# Changing a Two-Helix Minibinder One Round at a Time

The target is a DUF378 domain-containing protein from the Patescibacteria group.

Target sequence: MSKKEFLVILILSVAVTWLGKETSGILNFSLGGLNAGWPLAYYQCAFISSCNINYTYLALNIIFWFMVIWISRKVLGKITVKK

Starting binder sequence: DPDDEEASVVDKITNKALNIIKKIKNKINAAAGGGMSPEQQMAQKIADQFEIFVKQLKIALHLYISFEKLLRLLEQQ

Predicted starting complex, target first:
């Protein structure tokens, strides 16, 4: 993995994680508030409009997307004629 | 153009996955008849989560391919 490839995948994983803020997560438990993020709801808002970021969930989401994008790009390279 | 071929393959695979998800959701709705059981509701929620994942992956891969194309064009200056 080159330094350029690593940086591109990392930037994309962060971007996709941030775009996932607009979707409900898999483990979205409502207690009268808004929880946003996919697959884990890292953007957590209380009923009274107080919001915070679960940095553990955020980090796990970024790692998840990094691995998924990296694997998907390798698979795509193998199934195309580009090699 | 190899980049266009890769983008076409991404579209073909992700659209096929989305069509399969739609067929599963339609089968669940058809089987429900007069209302969904808890098992059928869970199956719908799982299918919805896969749909979200596939749509986001499609966007991510298109952006990756486009960014690689841009980098190659900049190197040709």
């Amino acid at each position: 993995m080159s330094k350029k490839e690593f940086l591109v995948i990392l930037i994309l994983s962060v971007a996709v994680t941030w775009l996932g803020k607009e979707t409900s997560g898999i483990l979205n438990f409502s207690l009268g508030g808004l929880n946003a993020g996919w697959p884990l709801a890292y953007y957590q808002c209380a009923f009274i409009s107080s919001c915070n970021i679960n940095y553990t969930y955020l980090a796990l989401n970024i790692i998840f997307w990094f691995m998924v994008i990296w694997i998907s790009r390798k698979v795509l390279g193998k199934i195309t004629v580009k090699k | 153009d190899p980049d266009d071929e890769e983008a076409s393959v991404v579209d073909k695979i992700t659209n096929k996955a989305l069509n399969i998800i739609k067929k599963i959701k339609n089968k669940i709705n058809a089987a429900a008849g007069g209302g969904m059981s808890p098992e059928q509701q869970m199956a719908q929620k799982i299918a919805d989560q896969f749909e979200i994942f596939v749509k986001q992956l499609k966007i991510a891969l298109h952006l990756y391919i486009s960014f690689e194309k841009l980098l190659r064009l900049l190197e040709q200056q």

All structures here are computed models, and each change in binding is likewise a prediction, not a measurement.

Round 1. The edits are E6Q, on the binder's first helix, and K45M, on its second. The pair ranks worse than the starting design, so neither is kept. E6 forms salt bridges with the target's R73 and K82 and also lies against T80; Q6 keeps only T80. Residue 45 has no lasting contact with the target as K or as M. Elsewhere, the binder's E68 loses its own salt bridge with R73, and Y64 and I65 each lose a contact. A likely reason is charge: glutamine is neutral and cannot form a salt bridge with either basic residue.

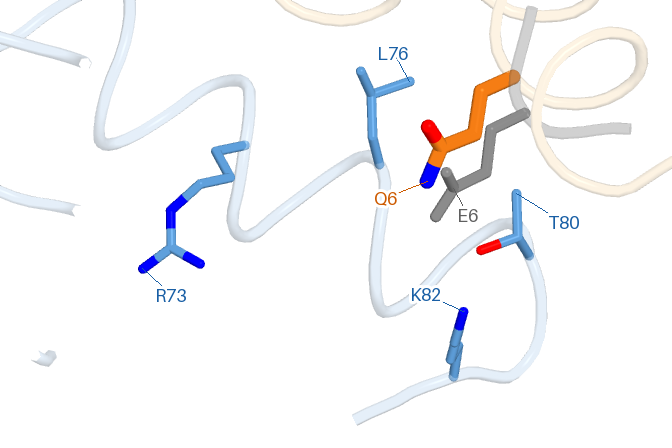
Close-up of E6Q, with the old side chain in gray, the new one in orange and the target's R73, L76, T80 and K82 in blue. Only one of the repeated predictions is pictured each time, with dashes for its possible hydrogen bonds; only those that persist from model to model count as bonds in the text.

Round 2. Two edits fall near the end of helix 2: F67Y and R72E. Together they rank better, and both join the working design. Position 67 rests on the target's V8 before and after, so the aromatic ring keeps its neighbor. R72 sits close to the target's K82, positive beside positive, while E72 makes no lasting contact. Relief of that repulsion may help, though the two edits are not tested apart. The gain comes despite a lost contact between the binder's V9 and the target's I79.

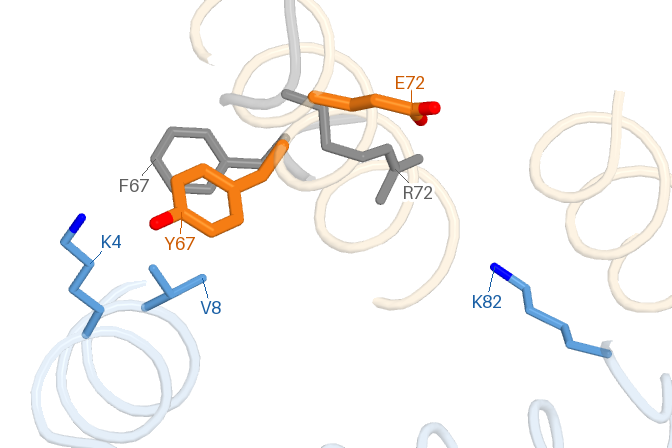
Close-up of F67Y and R72E, with the target's K4, V8 and K82.

Round 3. Helix 1 takes both edits, E6M and V10Y. The result ranks far worse, and the working design stays as it was. Before the change, E6 bridges R73 and K82 and touches L76 and T80, while V10 also rests on L76. Afterwards the model offers no trustworthy placement of the binder, so there are no new contacts to interpret. Methionine, like glutamine, has no charge to offer R73 and K82, which may contribute. The larger Y10 could matter as well, and this round cannot divide the blame.

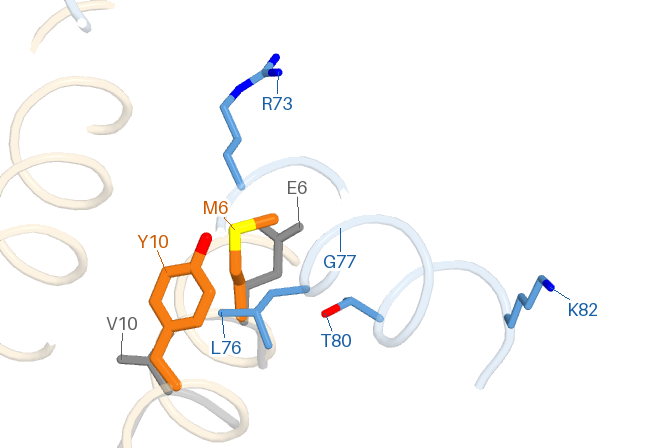
Close-up of E6M and V10Y, with the target's R73, L76, G77, T80 and K82.

Round 4. Three edits on helix 2 come together: Q49L, L61I and Y64H. This trio ranks far worse and is dropped. In the working design Q49 hydrogen-bonds to the target's W38, L61 lies on S72, and Y64 covers V8, I9, L12 and R73. With the edits, the predicted complex is too uncertain to read. One plausible factor is that leucine's side chain cannot hydrogen-bond as glutamine's can; another is that histidine is smaller and more polar than tyrosine against V8, I9 and L12. Which edit does the harm is unknown.

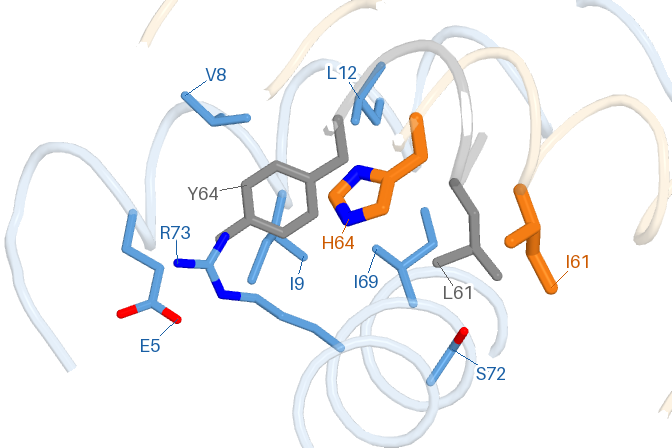
Close-up of Y64H and L61I, with the target's E5, V8, I9, L12, I69, S72 and R73.

Round 5. Now Q49M is paired with E68D, again on helix 2. The outcome ranks far worse, so Q49 and E68 both remain. Q49 starts with its hydrogen bond to W38, and E68 with its salt bridge to R73. The new model cannot settle on a binding arrangement, so the fate of either contact is unclear. Aspartate keeps the negative charge but is shorter than glutamate, and methionine gives up glutamine's polar group. Either change could weaken an anchor, but that remains an inference.

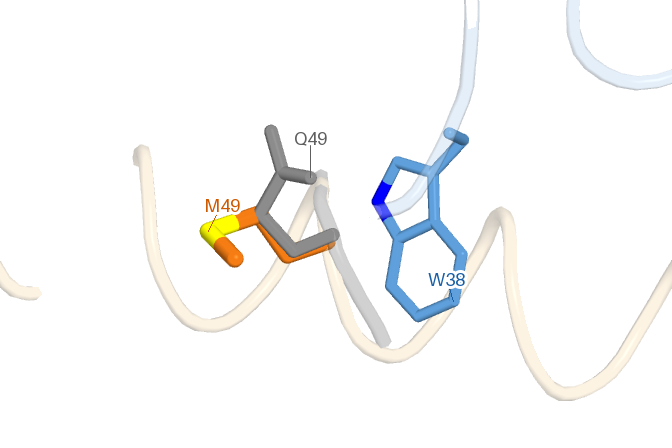
Close-up of Q49M, with the target's W38.

Round 6. D1S, in the loop at the start of the binder, is joined by K45M on helix 2. The pair ranks better, and S1 and M45 enter the working design. Neither position has a lasting contact with the target before or after. The one listed change at the interface is a loss: E6 no longer bridges K82. The contacts therefore do not explain the gain. K45M also appeared in round 1, beside E6Q in a losing pair; its presence here shows that it can sit in a better-ranked design.

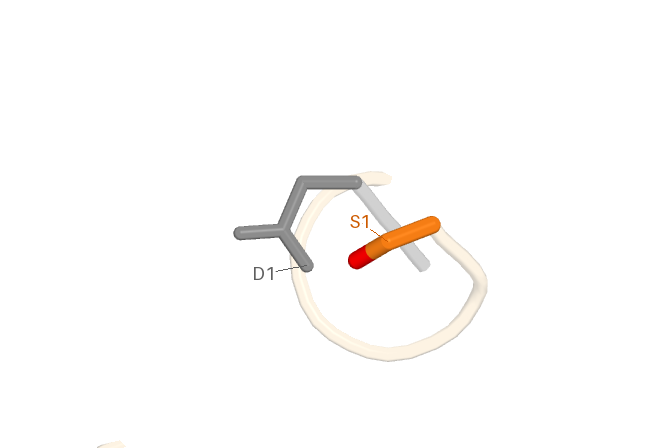
Close-up of D1S, where no target residue is close enough to be drawn.

Round 7. The edits are S1D, which restores the original first residue, with Y67L and E68R on helix 2. The combination ranks far worse and is set aside. L67 still rests on V8, but R68 has no lasting contact where E68 had a salt bridge with R73. E6 also loses its bridge to R73 and its contact with L76. Some contacts appear, including a hydrogen bond from the binder's Y64 to the target's E5, yet they do not rescue the ranking. Charge offers a likely reason: arginine at 68 would repel R73, not pair with it.

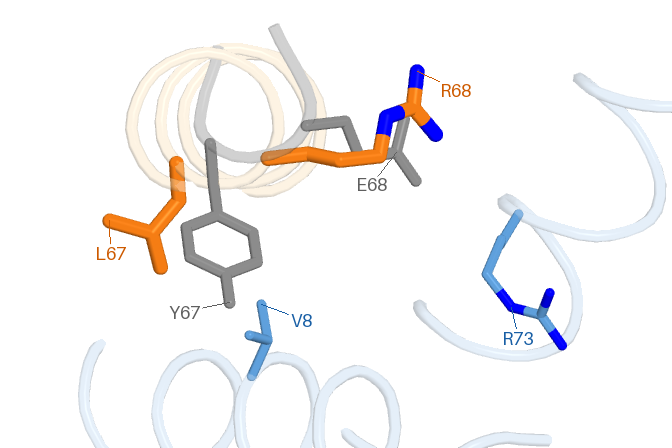
Close-up of Y67L and E68R, with the target's V8 and R73.

Round 8. Q56L and E68M, both on helix 2, are tried together. They rank worse, and the working design does not change. Q56 touches the target's V16 and W65; L56 keeps both and adds L19. M68 finds V8 but gives up the salt bridge with R73, and E6 loses its bridge to R73 too. The local gain at 56 thus comes with a loss of charge pairing around R73. That loss is a reasonable suspect, since uncharged methionine cannot replace it, but the round does not isolate either edit.

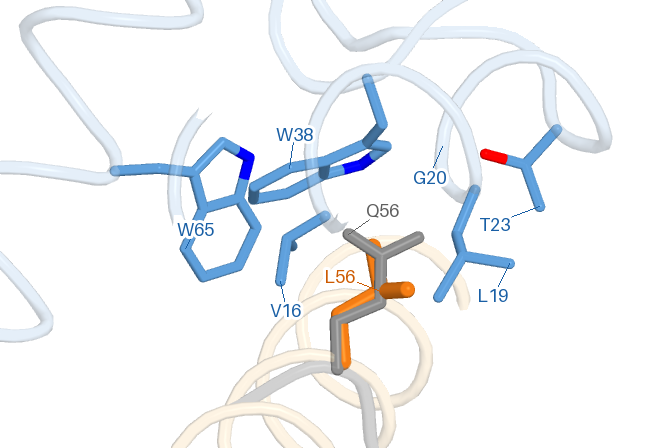
Close-up of Q56L, with the target's V16, L19, G20, T23, W38 and W65.

Round 9. Q56L returns, this time with K23E on helix 1 and E75D near the end of helix 2. The set ranks better, and all three edits are carried forward. L56 now lies against V16, L19, G20 and W65, a wider contact than Q56 makes with V16 and W65. Residues 23 and 75 have no lasting target contact in either form. The binder's I65 also regains L76. Leucine's greasy side chain suits this largely nonpolar patch, which may explain part of the gain, though the other two edits cannot be ruled out.

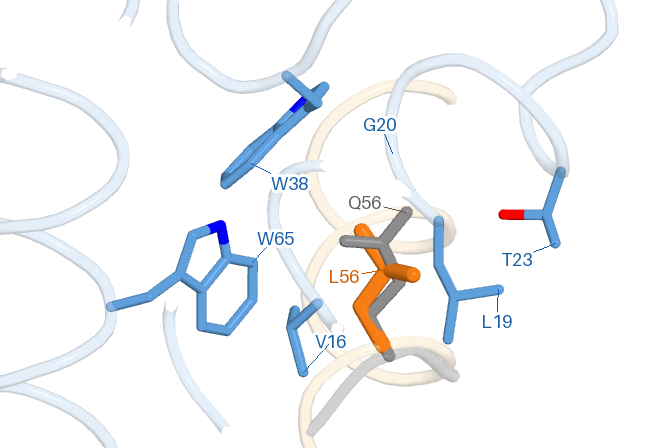
Close-up of Q56L, with the target's V16, L19, G20, T23, W38 and W65.

Round 10. L56I and Y64V alter two contact positions on helix 2. The pair ranks far worse and is not kept. I56 holds on to V16 but loses L19, G20 and W65. V64 retains only R73, where Y64 also covered V8, I9, L12 and I69. The binder's L57 gains V68, while I52 loses W38 and E68 comes near the target's E5, negative beside negative. Size is the simplest reading: valine is much smaller than tyrosine and cannot cover the same surface. How much I56 adds to the damage is not separable.

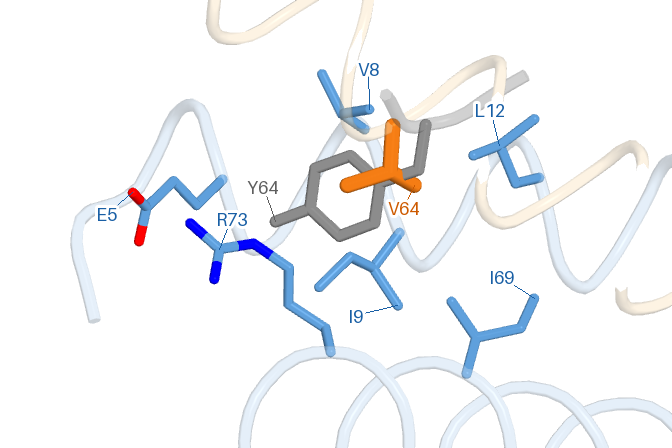
Close-up of Y64V, with the target's E5, V8, I9, L12, I69 and R73.

Round 11. All three edits lie on helix 1: E6Q, K12E and N15D. As a set they rank worse, so E6, K12 and N15 stay. Q6 still touches L76 and T80, but the salt bridges to R73 and K82 are gone, as is the contact with K82. Positions 12 and 15 have no lasting contact with the target in either form. The binder's I65 also loses L76. The lost charge at position 6 is the clearest change at the interface and a likely contributor, but the other edits prevent a firm verdict.

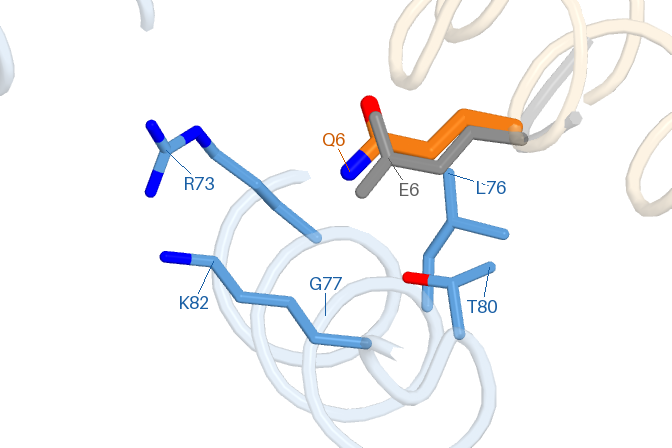
Close-up of E6Q, with the target's R73, L76, G77, T80 and K82.

Round 12. I13V on helix 1 comes with Y64E on helix 2. This pair ranks far worse, and the working design stands. I13 makes only marginal contact with the target's I79, whereas Y64 spans V8, I9, L12, I69 and R73. After the edits, no binding arrangement is predicted with confidence. Glutamate could in principle attract R73, but a charged side chain is poorly suited to the four greasy residues beside it. That makes Y64E the more obvious suspect, without proving that I13V is harmless.

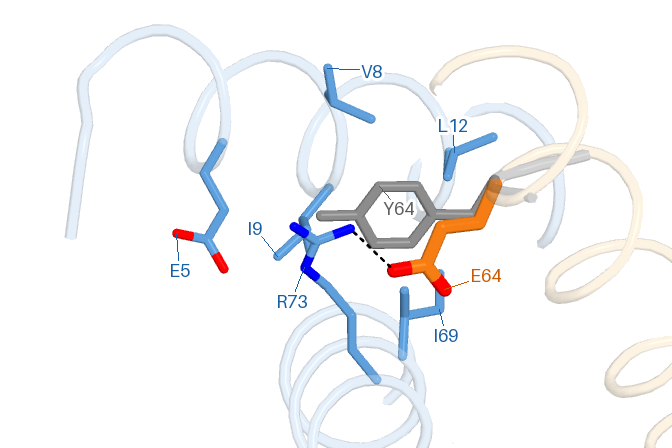
Close-up of Y64E, with the target's E5, V8, I9, L12, I69 and R73.

Round 13. E6Q is combined with Y67I. The design ranks worse, and neither edit is adopted. Q6 keeps T80 alone, losing both salt bridges and its contact with L76. I67 does well locally: it stays on V8 and adds L12, and the binder's L71 reaches the target's K4. Against that, Y64 loses I69 and I65 loses L76. Extra greasy contact at 67 evidently does not make up for the whole set of losses, and the missing charge at position 6 is a plausible part of them.

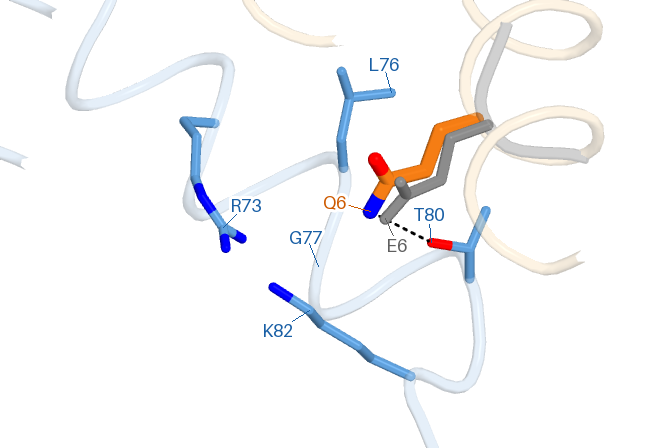
Close-up of E6Q, with the target's R73, L76, G77, T80 and K82.

Round 14. Here I13R on helix 1 meets L61W on helix 2. The result ranks far worse, leaving I13 and L61 in place. I13 only grazes I79 beforehand, and L61 rests on the target's S72. The edited binder has no reliable predicted placement. Tryptophan is far bulkier than leucine and may not fit where L61 sits, while arginine puts a positive charge where a greasy side chain had been. Either could be responsible, or both.

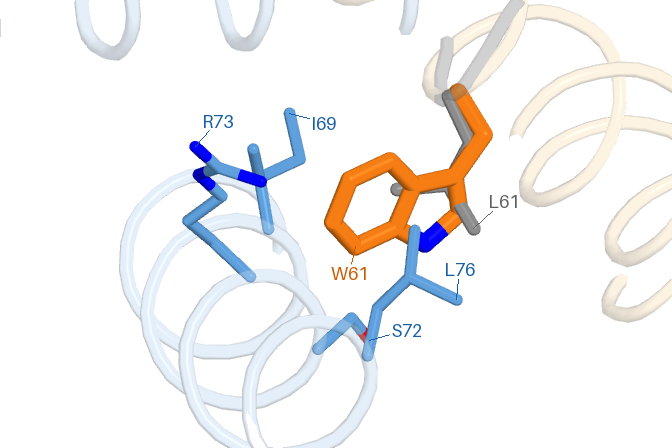
Close-up of L61W, with the target's I69, S72, R73 and L76.

Round 15. N15D is tried with L56Q, which returns position 56 to its original residue. The pair ranks worse, and L56 remains in the working design. Q56 gains a hydrogen bond to the target's T23 but gives up L19 and G20, keeping V16 and W65. Residue 15 has no lasting contact either way, and the binder's I65 again loses L76. A single polar contact may not repay the greasy coverage lost with leucine. This agrees with round 9, though N15D shares the result.

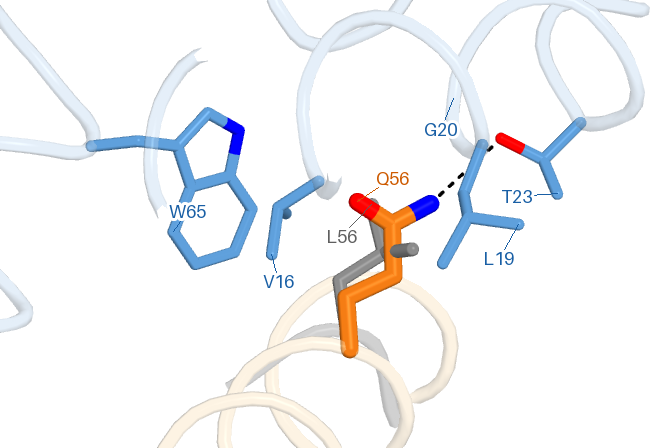
Close-up of L56Q, with the target's V16, L19, G20, T23 and W65.

Round 16. E6Q and Y64R change one residue on each helix. Together they rank far worse and are discarded. The working design has E6 bridging R73 and K82, and Y64 covering V8, I9, L12, I69 and R73. With both edits, the predicted pose cannot be trusted. Charge gives a simple reason for concern at each site: Q6 cannot pair with the basic residues, and R64 brings a positive charge toward R73 and a greasy patch. The separate effects remain unknown.

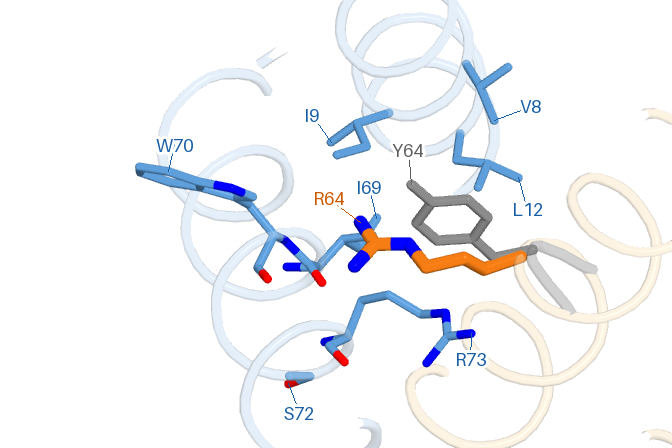
Close-up of Y64R, with the variant laid onto the earlier design's pose and the target's V8, I9, L12, I69, W70, S72 and R73 drawn.

Round 17. E6D shortens an acid on helix 1, and F53W enlarges an aromatic residue on helix 2. The pair ranks far worse, so both originals stay. D6 keeps the bridge to R73 and the contact with L76, and hydrogen-bonds to T80, but loses the bridge to K82. W53 touches only W38, where F53 also met F64, W65 and V68. Nearby, Q49 loses its hydrogen bond to W38, and I52 and L56 each lose a contact. The larger tryptophan may fit poorly in the site that holds F53, but the shorter acid may matter too.

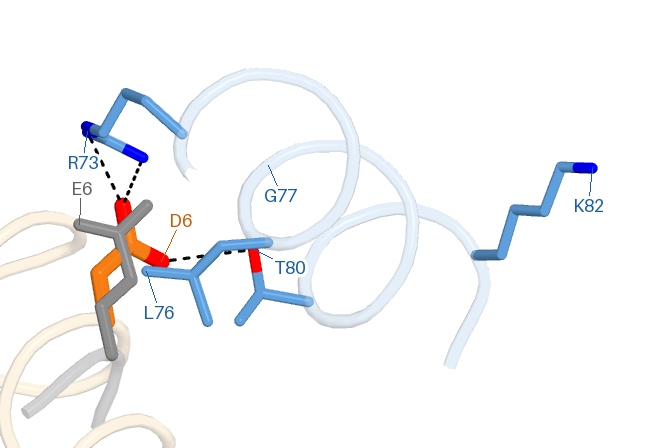
Close-up of E6D, with the target's R73, L76, G77, T80 and K82.

Round 18. Three edits crowd the end of helix 2: I65Y, Y67I and E68W. The set ranks far worse and goes no further. Y65 makes only marginal contact with R73 and L76, where I65 rested firmly on L76. I67 keeps V8 and adds L12, and W68 lies against the target's K4 and E5. What disappears is the salt bridge from E68 to R73, along with Y64's contact with I69. Tryptophan is large but uncharged, so its new neighbors may not compensate for the missing ion pair.

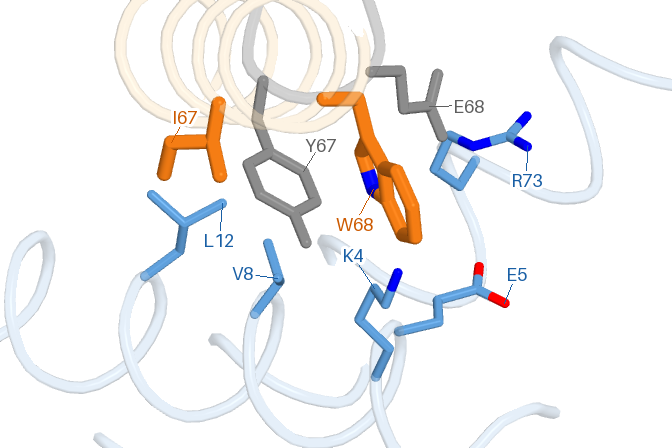
Close-up of E68W and Y67I, with the target's K4, E5, V8, L12 and R73.

Round 19. E6N is paired with L61T. The combination ranks far worse, and the working design is unchanged. N6 hydrogen-bonds to T80 but loses both salt bridges and its contacts with L76 and K82. T61 scarcely meets S72, where L61 had a steady contact. The losses spread: Y64 leaves I69, I65 leaves L76, and E68 loses its bridge to R73. Asparagine is neutral and threonine is smaller than leucine, so both edits plausibly weaken the predicted interface.

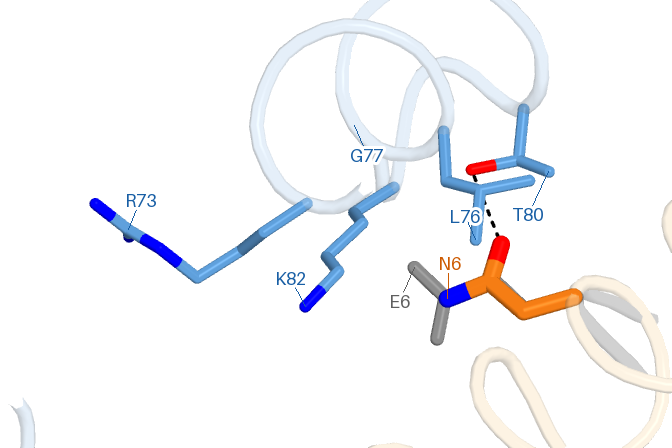
Close-up of E6N, with the target's R73, L76, G77, T80 and K82.

The best design is therefore the one reached in round 9. It carries D1S, K23E, K45M, Q56L, F67Y, R72E and E75D, and it ranks far better than the start.

Final binder sequence: SPDDEEASVVDKITNKALNIIKEIKNKINAAAGGGMSPEQQMAQMIADQFEIFVKLLKIALHLYISYEKLLELLDQQ

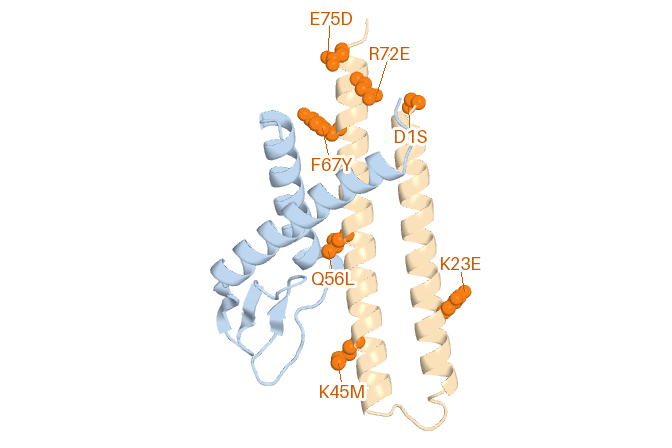
The whole final complex, with the target in pale blue, the binder in pale orange and the side chains that differ from the start as orange spheres.

What does this target want from a binder? The predictions favor negative charge facing its basic residues, R73 and K82. E6 serves both and E68 serves R73. Every replacement tried at these two positions falls in a losing round, including the shorter aspartate, although always with other edits. Positive charge near K82 or R73 is best avoided; removing R72 coincides with a gain.

Along helix 2, the predictions favor a broad, mostly nonpolar face. Y64 covers V8, I9, L12 and I69 while also touching R73, and histidine, valine, glutamate and arginine all accompany large losses there. Leucine at 56 suits V16, L19, G20 and W65 better than glutamine appears to, and isoleucine covers less. F53 is best left as phenylalanine beside W38, F64, W65 and V68, on the evidence of one paired edit. L61 is also worth keeping: isoleucine, tryptophan and threonine all appear in rounds that rank far worse.

Q49 is the polar exception, with its hydrogen bond to W38; leucine and methionine both accompany large losses. At 67, an aromatic residue on V8 is the safer choice, since leucine and isoleucine keep that contact yet appear only in losing sets. Finally, edits at positions 1, 23, 45 and 75 belong to better-ranked designs without touching the target, so their share of the gain remains unexplained.